# Mutating a nanobody at a tryptophan-bearing site on a HemK-related methylase

A tryptophan, paired with a phenylalanine in a loop near the C terminus, distinguishes this site on the HemK-related putative methylase from Nanosalinarum sp. The binder is a 121-residue nanobody. All structures and outcomes here come from a structural model, and are plausible predictions that no experiment has checked.

Target sequence (possibly a single domain): MVYRPREDSRLLKQAVTSLDLEDKKFLDMGTGTGYIAEAALEQGADVTAVDIDPEAVDRARDRLPSNADVIQSDLFTDVQNDFDVMAFNPPYLPESRGGSTATVSGRDGARVSQRFLGECTDHLEDDGVVVLVVSSRNGLATEGFETLCATDLWFERLKVVRVQDRF

Starting nanobody: EVQLVESGGGLVQPGGSLRLSCAASGSIDNIIAMAWYRQAPGKGRELVAGIIDDGSTRYADSVKGRFTISRDNAKNTLYLQMNSLRPEDTAVYYCAFDMYDRRESGRVRYWGQGTLVTVSS

Co-folded model of the target and the binder:
């Protein structure tokens, strides 16, 4: 069995490592295995890594050095700090829970992204930067956002966008 | 984790047919897309046919009308029916599943080990 981190995580890492992260407060929302958080640490960031899944939190704590702050939270619910840079790779989930053969693509990911965007402003420092993975297969409105990098898969186009001030 | 095992390859004469199978086992999560790729000697790996979670399909121009991708309704097995085979179809054929892993918070792709198809007169 061979699996590899796929285009969304690699693309987000590409965008994140193009930023000036030295001594910045960095948030890795939805950290999973800590892949993005680790890259930000290597760039000198002060990293907070967040995931809703307690098993993901445990894995990230095992992977990341002790100076990374790893938190279990549903988005910002249990997050107290403010950040200079936020990165989010939203989940891809079917719209329907029932396992229908016509399972919808990433529509639930668009809802999570919209919630993230609504909540993140309360935790963003002045002149803070928010980057977000977006798929052509979900309905998130991104007009006016700056595209930092993109890649085409045979079934979707993935972008990392910098969120432009909406508030 | 996920394991993909291809079968059904072999030696066939031009004009013949083969049916490839890809059996998936393990922790099958949200499948985004499933596809067959092939790699001829000295060439890169190229998409042959794909099917997305909404059922839509895509084919390489070189196989359109001759190959048909399908899946078991239980979502654990992917098929490629290859008809009217030509010598240029000779390649190792690979199965790939693109999935979302909720615990890793990211997309993952799994590959099979490949099955050889040889079309020779």
């Amino acid at each position: 069995m061979v699996y590899r981190p796929r285009e969304d995580s690699r693309l987000l890492k590409q965008a994140v490592t193009s930023l000036d992260l030295e001594d910045k407060k960095f948030l890795d929302m939805g950290t999973g295995t800590g892949y993005i958080a680790e890259a930000a640490l290597e760039q000198g960031a002060d990293v907070t890594a967040v995931d809703i899944d307690p098993e993901a939190v445990d894995r990230a704590r095992d992977r990341l050095p002790s100076n990374a702050d790893v938190i279990q939270s549903d988005l910002f619910t249990d997050v107290q700090n403010d950040f200079d840079v936020m990165a989010f790779n939203p989940p891809y989930l079917p719209e329907s829970r029932g396992g229908s053969t016509a399972t919808v693509s990433g529509r639930d990911g668009a809802r999570v992204s919209q919630r993230f965007l609504g909540e993140c402003t309360d935790h963003l420092e002045d002149d803070g930067v928010v980057v977000l993975v977006v798929s052509s297969r979900n309905g998130l409105a991104t007009e006016g956002f700056e595209t930092l990098c993109a890649t085409d898969l045979w079934f979707e186009r993935l972008k990392v966008v910098r969120v432009q001030d909406r508030f | 984790e996920v394991q993909l095992v291809e079968s059904g390859g072999g030696l066939v004469q031009p004009g013949g047919s083969l049916r490839l199978s890809c059996a998936a086992s393990g922790s099958i999560d949200n499948i985004i897309a499933m596809a067959w790729y092939r790699q001829a000697p000295g060439k890169g790996r190229e998409l042959v046919a794909g099917i997305i979670d909404d059922g839509s399909t895509r084919y390489a121009d070189s196989v359109k009308g001759r190959f048909t991708i399908s899946r078991d309704n239980a979502k654990n097995t992917l098929y490629l029916q290859m008809n009217s085979l030509r010598p240029e179809d000779t390649a190792v054929y690979y199965c790939a599943f693109d999935m979302y892993d909720r615990r890793e918070s990211g997309r993952v792709r799994y590959w099979g080990q490949g099955t050889l198809v040889t079309v020779s007169s």

Numbering runs sequentially along each chain rather than by an antibody scheme. The nanobody's CDR1, CDR2 and framework gather around the target's aromatic pair, Trp154 and Phe155, while CDR3 reaches the target's Tyr92 loop and N-terminal segment. Each variant is made from the running best, initially the starting nanobody, and compared with it.

## Asn30Ile and Arg109Gly

In CDR1, Asn30 rests against the target's Pro94; in CDR3, Arg109 forms a backbone hydrogen bond with the target's Arg4. Mutating both is predicted to improve binding, and this variant becomes the running best.

Ile30 touches the target's Tyr92 as well as Pro94, while Gly109 only grazes its Tyr3 and Pro5. A hydrophobic side chain plausibly suits those rings, and glycine may relax the loop, but their contributions cannot be separated.

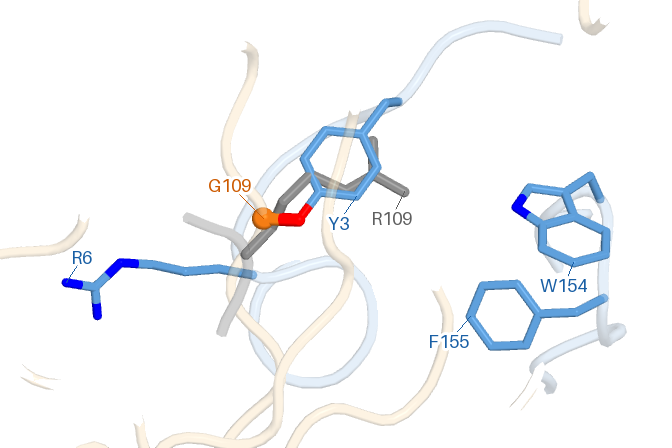
Arg109Gly, with the old side chain in gray, the new residue in orange and target Tyr3, Arg6, Trp154 and Phe155 in blue. These views use one predicted model apiece and draw its polar contacts as dashes; a bond that most other predictions lack is treated as absent in the text.

## Tyr100Gln and Arg107Leu

The nanobody's Tyr100 lies against the target's Pro91 and Tyr92, and its Arg107 contacts target Asp8 and Leu158 and forms a salt bridge with Glu156. The variant is predicted to bind worse and is discarded.

Gln100 hydrogen-bonds to the target's Tyr92 backbone but leaves Pro91. Leu107 keeps a backbone bond to target Asp8 but cannot form the salt bridge. Either the missing ring or the missing charge could be responsible.

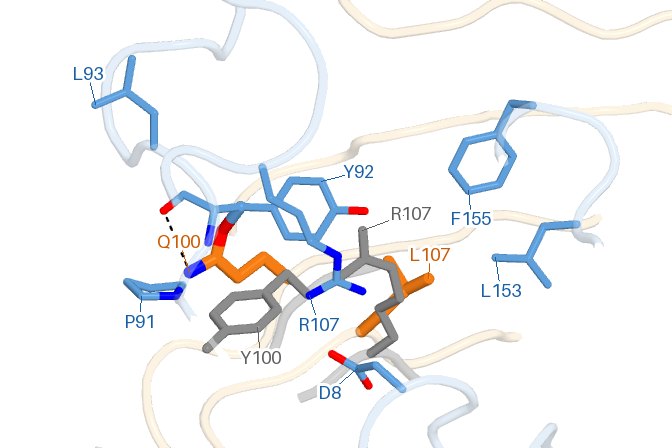
Arg107Leu and Tyr100Gln near target Asp8, Pro91, Tyr92 and Phe155.

## Ala35Trp

Ala35, in CDR1, sets its methyl group against the target's Trp154. Tryptophan here brings a large predicted loss and is dropped.

The new ring touches both target aromatics, but the nanobody's Ile32 loses Phe155 and its Ala33 loses both. The bulk probably pushes the pair away from CDR1.

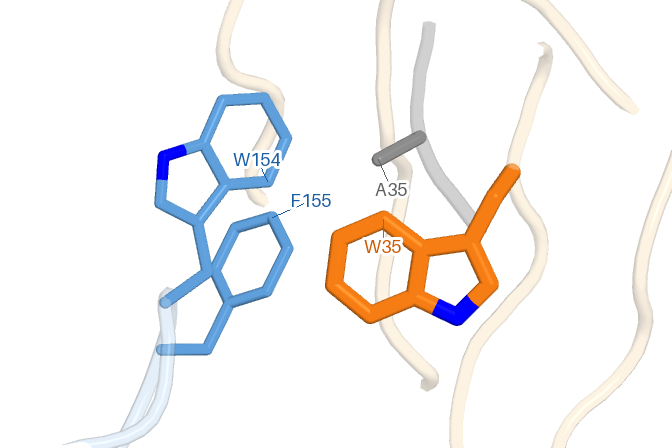
Ala35Trp beside target Trp154 and Phe155.

## Asp98Tyr and Gly106Ser

Within CDR3, Asp98 abuts the target's Phe155, and Gly106 skims its Asp8, Ser9 and Asn89. Together the mutations are predicted to boost binding, and both enter the running best.

Tyr98 spans the target's Met1 to Tyr3 and Leu153 to Phe155, hydrogen-bonding to Trp154 and the Met1 backbone. Ser106 meets the target's Arg6. An aromatic ring likely suits these largely nonpolar surroundings better than a carboxylate, although the serine may share the credit.

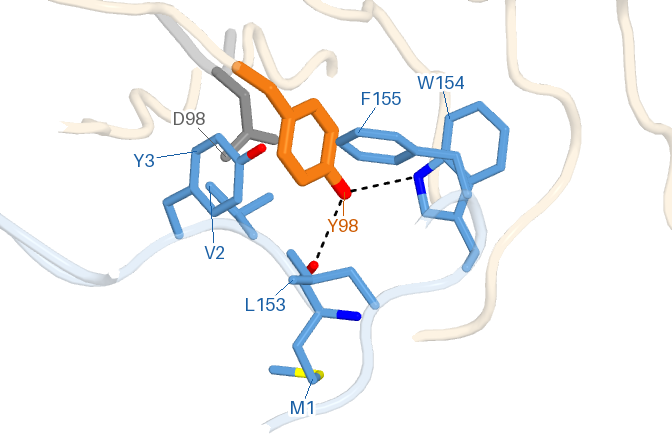
Asp98Tyr among target Met1, Val2, Tyr3, Leu153, Trp154 and Phe155.

## Ala33Thr

Ala33 of CDR1 touches the target's Trp154 and Phe155. Threonine is predicted to impair binding, so alanine stays.

Thr33 retains both partners, but the nanobody's Tyr98 loses its hold on target Met1 and Val2. A branched, polar side chain may be enough to disturb this close fit, despite new hydrogen bonds elsewhere.

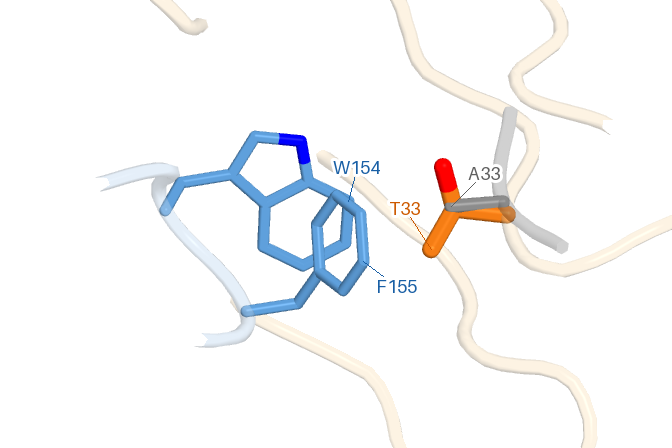
Ala33Thr next to target Trp154 and Phe155.

## Ile51Met

Ile51, in CDR2, makes only glancing contact with the target's Trp154. Methionine is predicted to be tolerated, with essentially no change, and the running best keeps isoleucine.

Met51 is equally peripheral, which suggests that this side chain contributes little to the interface.

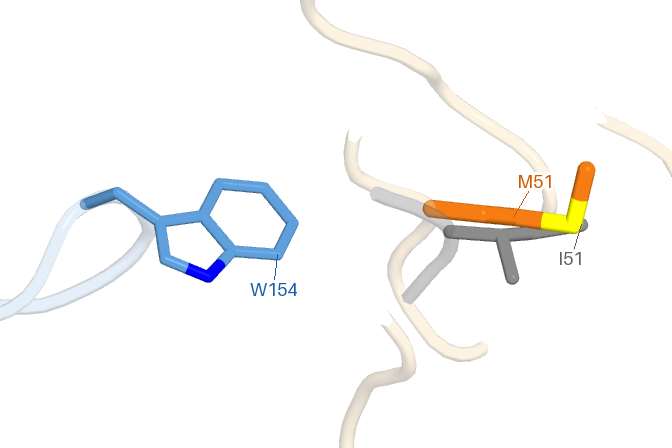
Ile51Met near target Trp154.

## Gly50Ile

Gly50 of CDR2 likewise just brushes the target's Trp154. Isoleucine is predicted to diminish binding sharply and is not retained.

Ile50 presses against both target aromatics, but the nanobody's Ile52 loses Trp154 and its Tyr98 loses the bond to Met1. The space left by glycine appears necessary for seating the tryptophan.

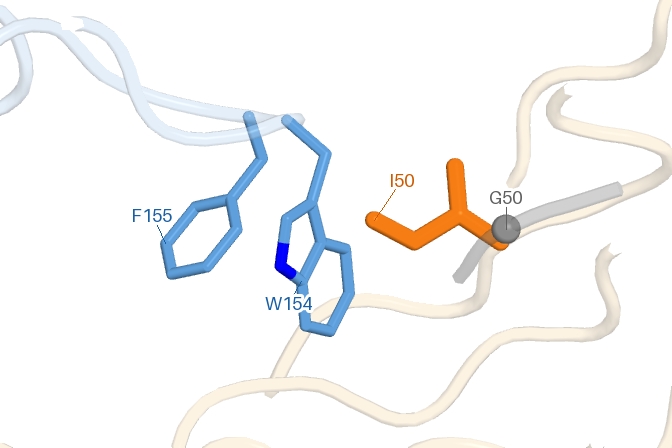
Gly50Ile beside target Trp154 and Phe155.

## Ala96Leu and Val108Lys

In CDR3, Ala96 contacts the target's Val2, and Val108 lightly touches its Tyr3, Arg4 and Pro5. The result is a predicted loss, and neither mutation is kept.

Leu96 finds no stable partner, while Lys108 brings a positive charge close to the target's Arg6. Repulsion and lost contact with Val2 are both plausible causes.

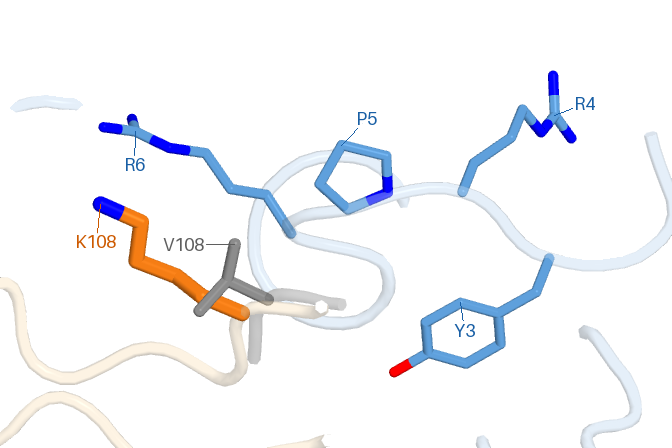
Val108Lys near target Tyr3, Arg4, Pro5 and Arg6.

## Tyr100Pro and Gly109Ser

The nanobody's Tyr100 leans on target Pro91 and Tyr92, and its Gly109 now shares a backbone hydrogen bond with target Tyr3. This variant is predicted to bind much worse and is set aside.

Pro100 scarcely reaches Tyr92, and Ser109 loses the backbone bond. Both mutations restrict the main chain, so CDR3 may be deprived of its preferred shape as well as an aromatic contact.

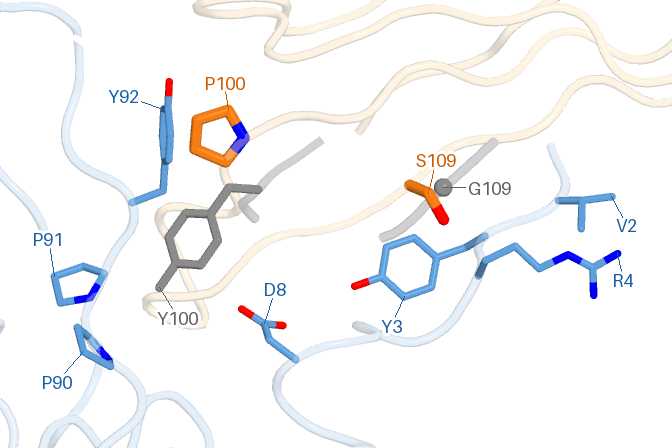
Gly109Ser and Tyr100Pro near target Tyr3, Arg4, Pro91 and Tyr92.

## Ala35Lys and Tyr110Trp

The nanobody's Ala35 sits against target Trp154, while its Tyr110 is marginally in contact with target Val2. The combination is predicted to be severely damaging and goes no further.

Trp110 gains contact with the target's Val2 and Arg4. Lys35 still touches Trp154, but the nanobody's Ala33 no longer does. The resemblance to Ala35Trp suggests crowding, perhaps worsened by burying a charge, though Trp110 may contribute.

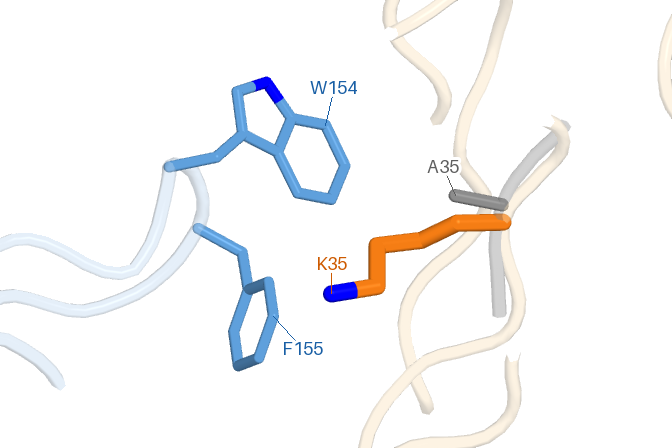
Ala35Lys against target Trp154 and Phe155.

## Ile52Met and Tyr98Phe

Ile52 of CDR2 contacts both target aromatics, and the nanobody's Tyr98 links them to the target's N terminus. These conservative mutations are predicted to impair binding, and both are rejected.

Met52 keeps the same partners, whereas Phe98 loses the hydrogen bonds and retains only target Phe155. The tyrosine hydroxyl probably helps position the ring, but an effect of methionine cannot be excluded.

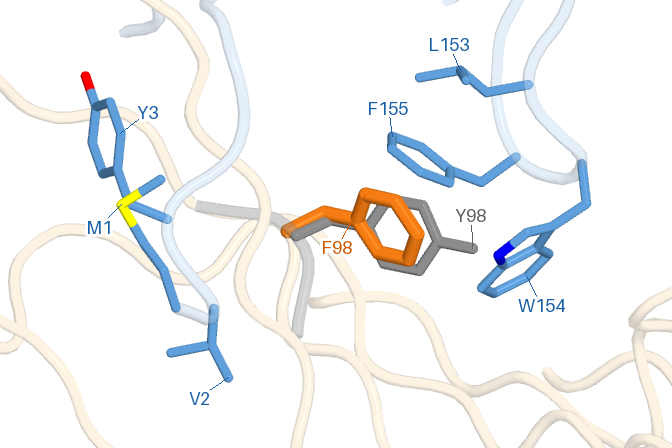
Tyr98Phe with target Met1 to Tyr3 and Leu153 to Phe155.

## Val108Trp

The nanobody's Val108 has only slight contact with target Tyr3, Arg4 and Pro5. Tryptophan is predicted to be advantageous and joins the running best.

Trp108 lies against the target's Val2, Pro5 and Arg6. The nanobody's Gly109 gains a backbone bond to target Arg4, and its Tyr98 exchanges the bond to Met1 for one to Glu7. The broad, uncharged ring seems to cover surface that valine cannot reach.

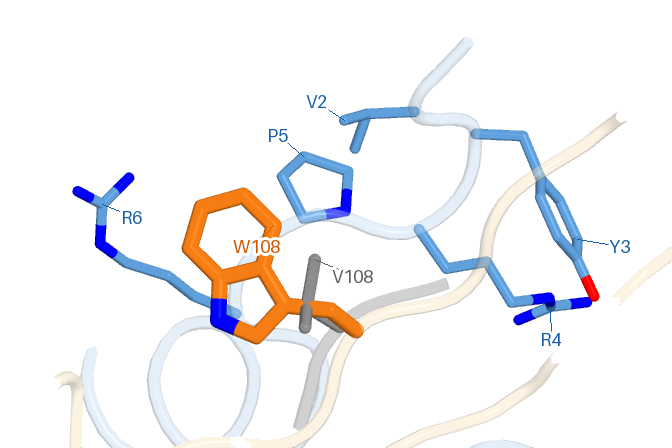
Val108Trp alongside target Val2 to Arg6.

## Tyr100Asn and Ser105Thr

In CDR3, Tyr100 covers target Pro91 and Tyr92, while Ser105 grazes target Asp8, Ser9, Gly32 and Asn89. A large predicted loss follows, leaving the running best unchanged.

Asn100 and Thr105 hydrogen-bond to the backbone of target Tyr92 and Gly30, respectively, but the nanobody shifts and its Tyr98 leaves target Glu7. The new polar bonds seem a poor substitute for the ring, although either mutation could drive the movement.

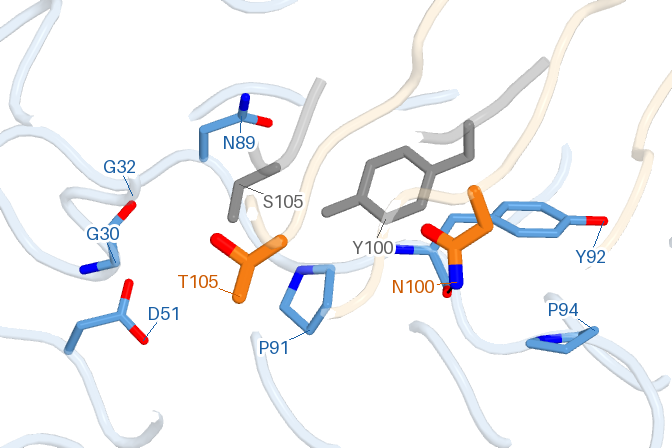
Ser105Thr and Tyr100Asn near target Gly30, Gly32, Pro91 and Tyr92.

## Gly50Gln

The nanobody's Gly50, at the fringe of target Trp154, now receives a flexible, polar side chain. This is predicted to diminish binding greatly, and glycine remains.

Gln50 hardly engages the aromatic pair, while the nanobody's Leu47, Ile52 and Arg58 all lose interactions with Trp154. Since isoleucine also fares badly, the likely problem is size rather than polarity.

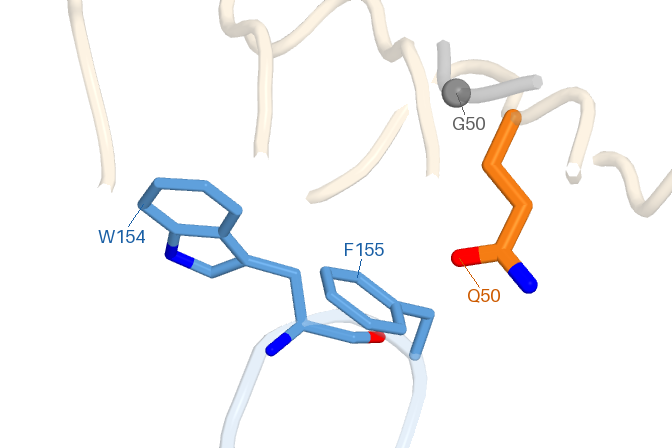
Gly50Gln near target Trp154 and Phe155.

## Asp53Tyr and Arg107Phe

Asp53 of CDR2 hydrogen-bonds to target Tyr92 and forms a salt bridge with target Arg137. The nanobody's Arg107 pairs with target Asp8 and Glu156. With both mutated, the variant is predicted to bind far worse and is discarded.

Tyr53 turns to the target's Ser105 and Gly106. Phe107 keeps its backbone bonds and contacts target Leu153 and Phe155. The added ring contacts apparently cannot make up for the lost salt bridges, though the cost of each mutation is unknown.

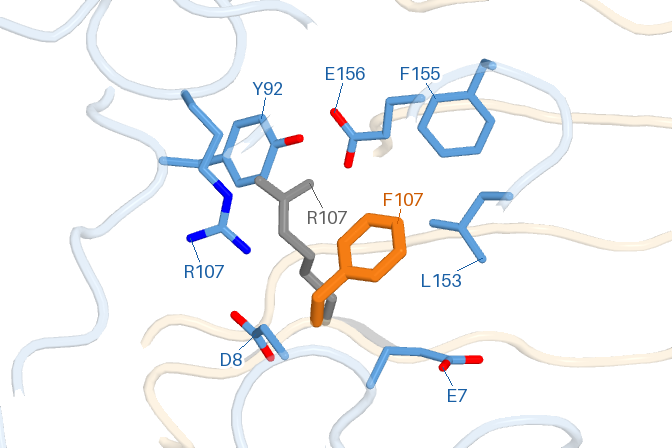
Arg107Phe among target Glu7, Asp8, Leu153, Phe155 and Glu156.

## Tyr100Arg and Trp108Leu

The nanobody's Tyr100 rests on target Pro91 and Tyr92, and its Trp108 on target Val2, Pro5 and Arg6. Replacing both rings is predicted to be highly damaging, so both stay.

Arg100 contacts the target's Tyr92 and Leu93, and Leu108 its Tyr3 and Arg6. The nanobody shifts, and its Ile30 parts from target Tyr92 and Pro94. Both proline contacts of the rings also vanish, suggesting that one or both help steady CDR3.

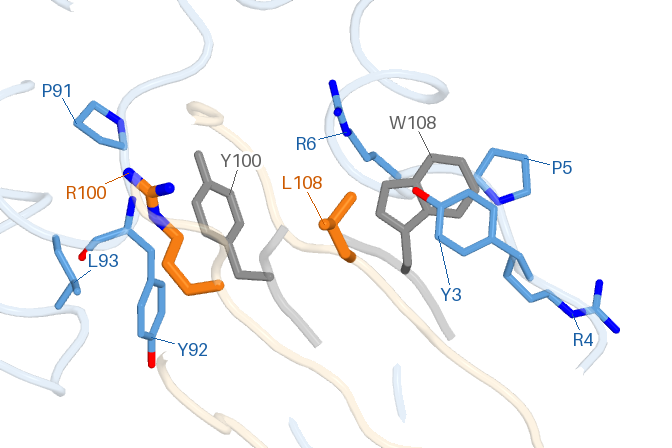
Trp108Leu and Tyr100Arg near target Tyr3, Pro5, Arg6, Pro91 and Tyr92.

## What the target wants from a binder

The best design overall carries Asn30Ile, Asp98Tyr, Gly106Ser, Val108Trp and Arg109Gly. It is predicted to bind far better than the starting nanobody, with a confidently modelled interface.

Final nanobody: EVQLVESGGGLVQPGGSLRLSCAASGSIDIIIAMAWYRQAPGKGRELVAGIIDDGSTRYADSVKGRFTISRDNAKNTLYLQMNSLRPEDTAVYYCAFYMYDRRESSRWGYWGQGTLVTVSS

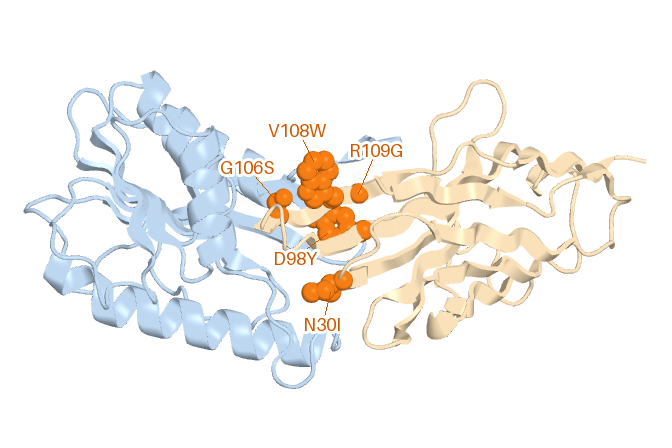
The final complex, with the target pale blue, the nanobody pale orange and side chains that differ from the start as orange spheres.

Around the target's Trp154 and Phe155, the predictions favor a roomy cradle of binder residues: small Ala33, Ala35 and Gly50, bordered by hydrophobic Ile32, Leu47 and Ile52, with Arg58 bonding to the tryptophan's backbone.

Along the target's N-terminal segment they favor large binder aromatics. Trp108, over Val2, Pro5 and Arg6, is the only gain isolated by a single mutation. Tyr98 offers a ring to Leu153 and Phe155 and a hydrogen bond to Glu7, while the binder's Gly109 pairs with the target's backbone.

At the target's Pro91, Tyr92 and Pro94, they favor the binder's aromatic Tyr100 and hydrophobic Ile30. They also favor complementary charges: binder Asp53 opposite target Arg137, and binder Arg107 opposite target Asp8 and Glu156. These preferences rest on paired mutations and are less certain.

The predictions argue most clearly against enlarging binder positions 33, 35 and 50, and more tentatively against placing a positive charge beside the target's Arg6, removing the ring of the binder's Tyr100, or trading salt bridges for hydrophobic contact.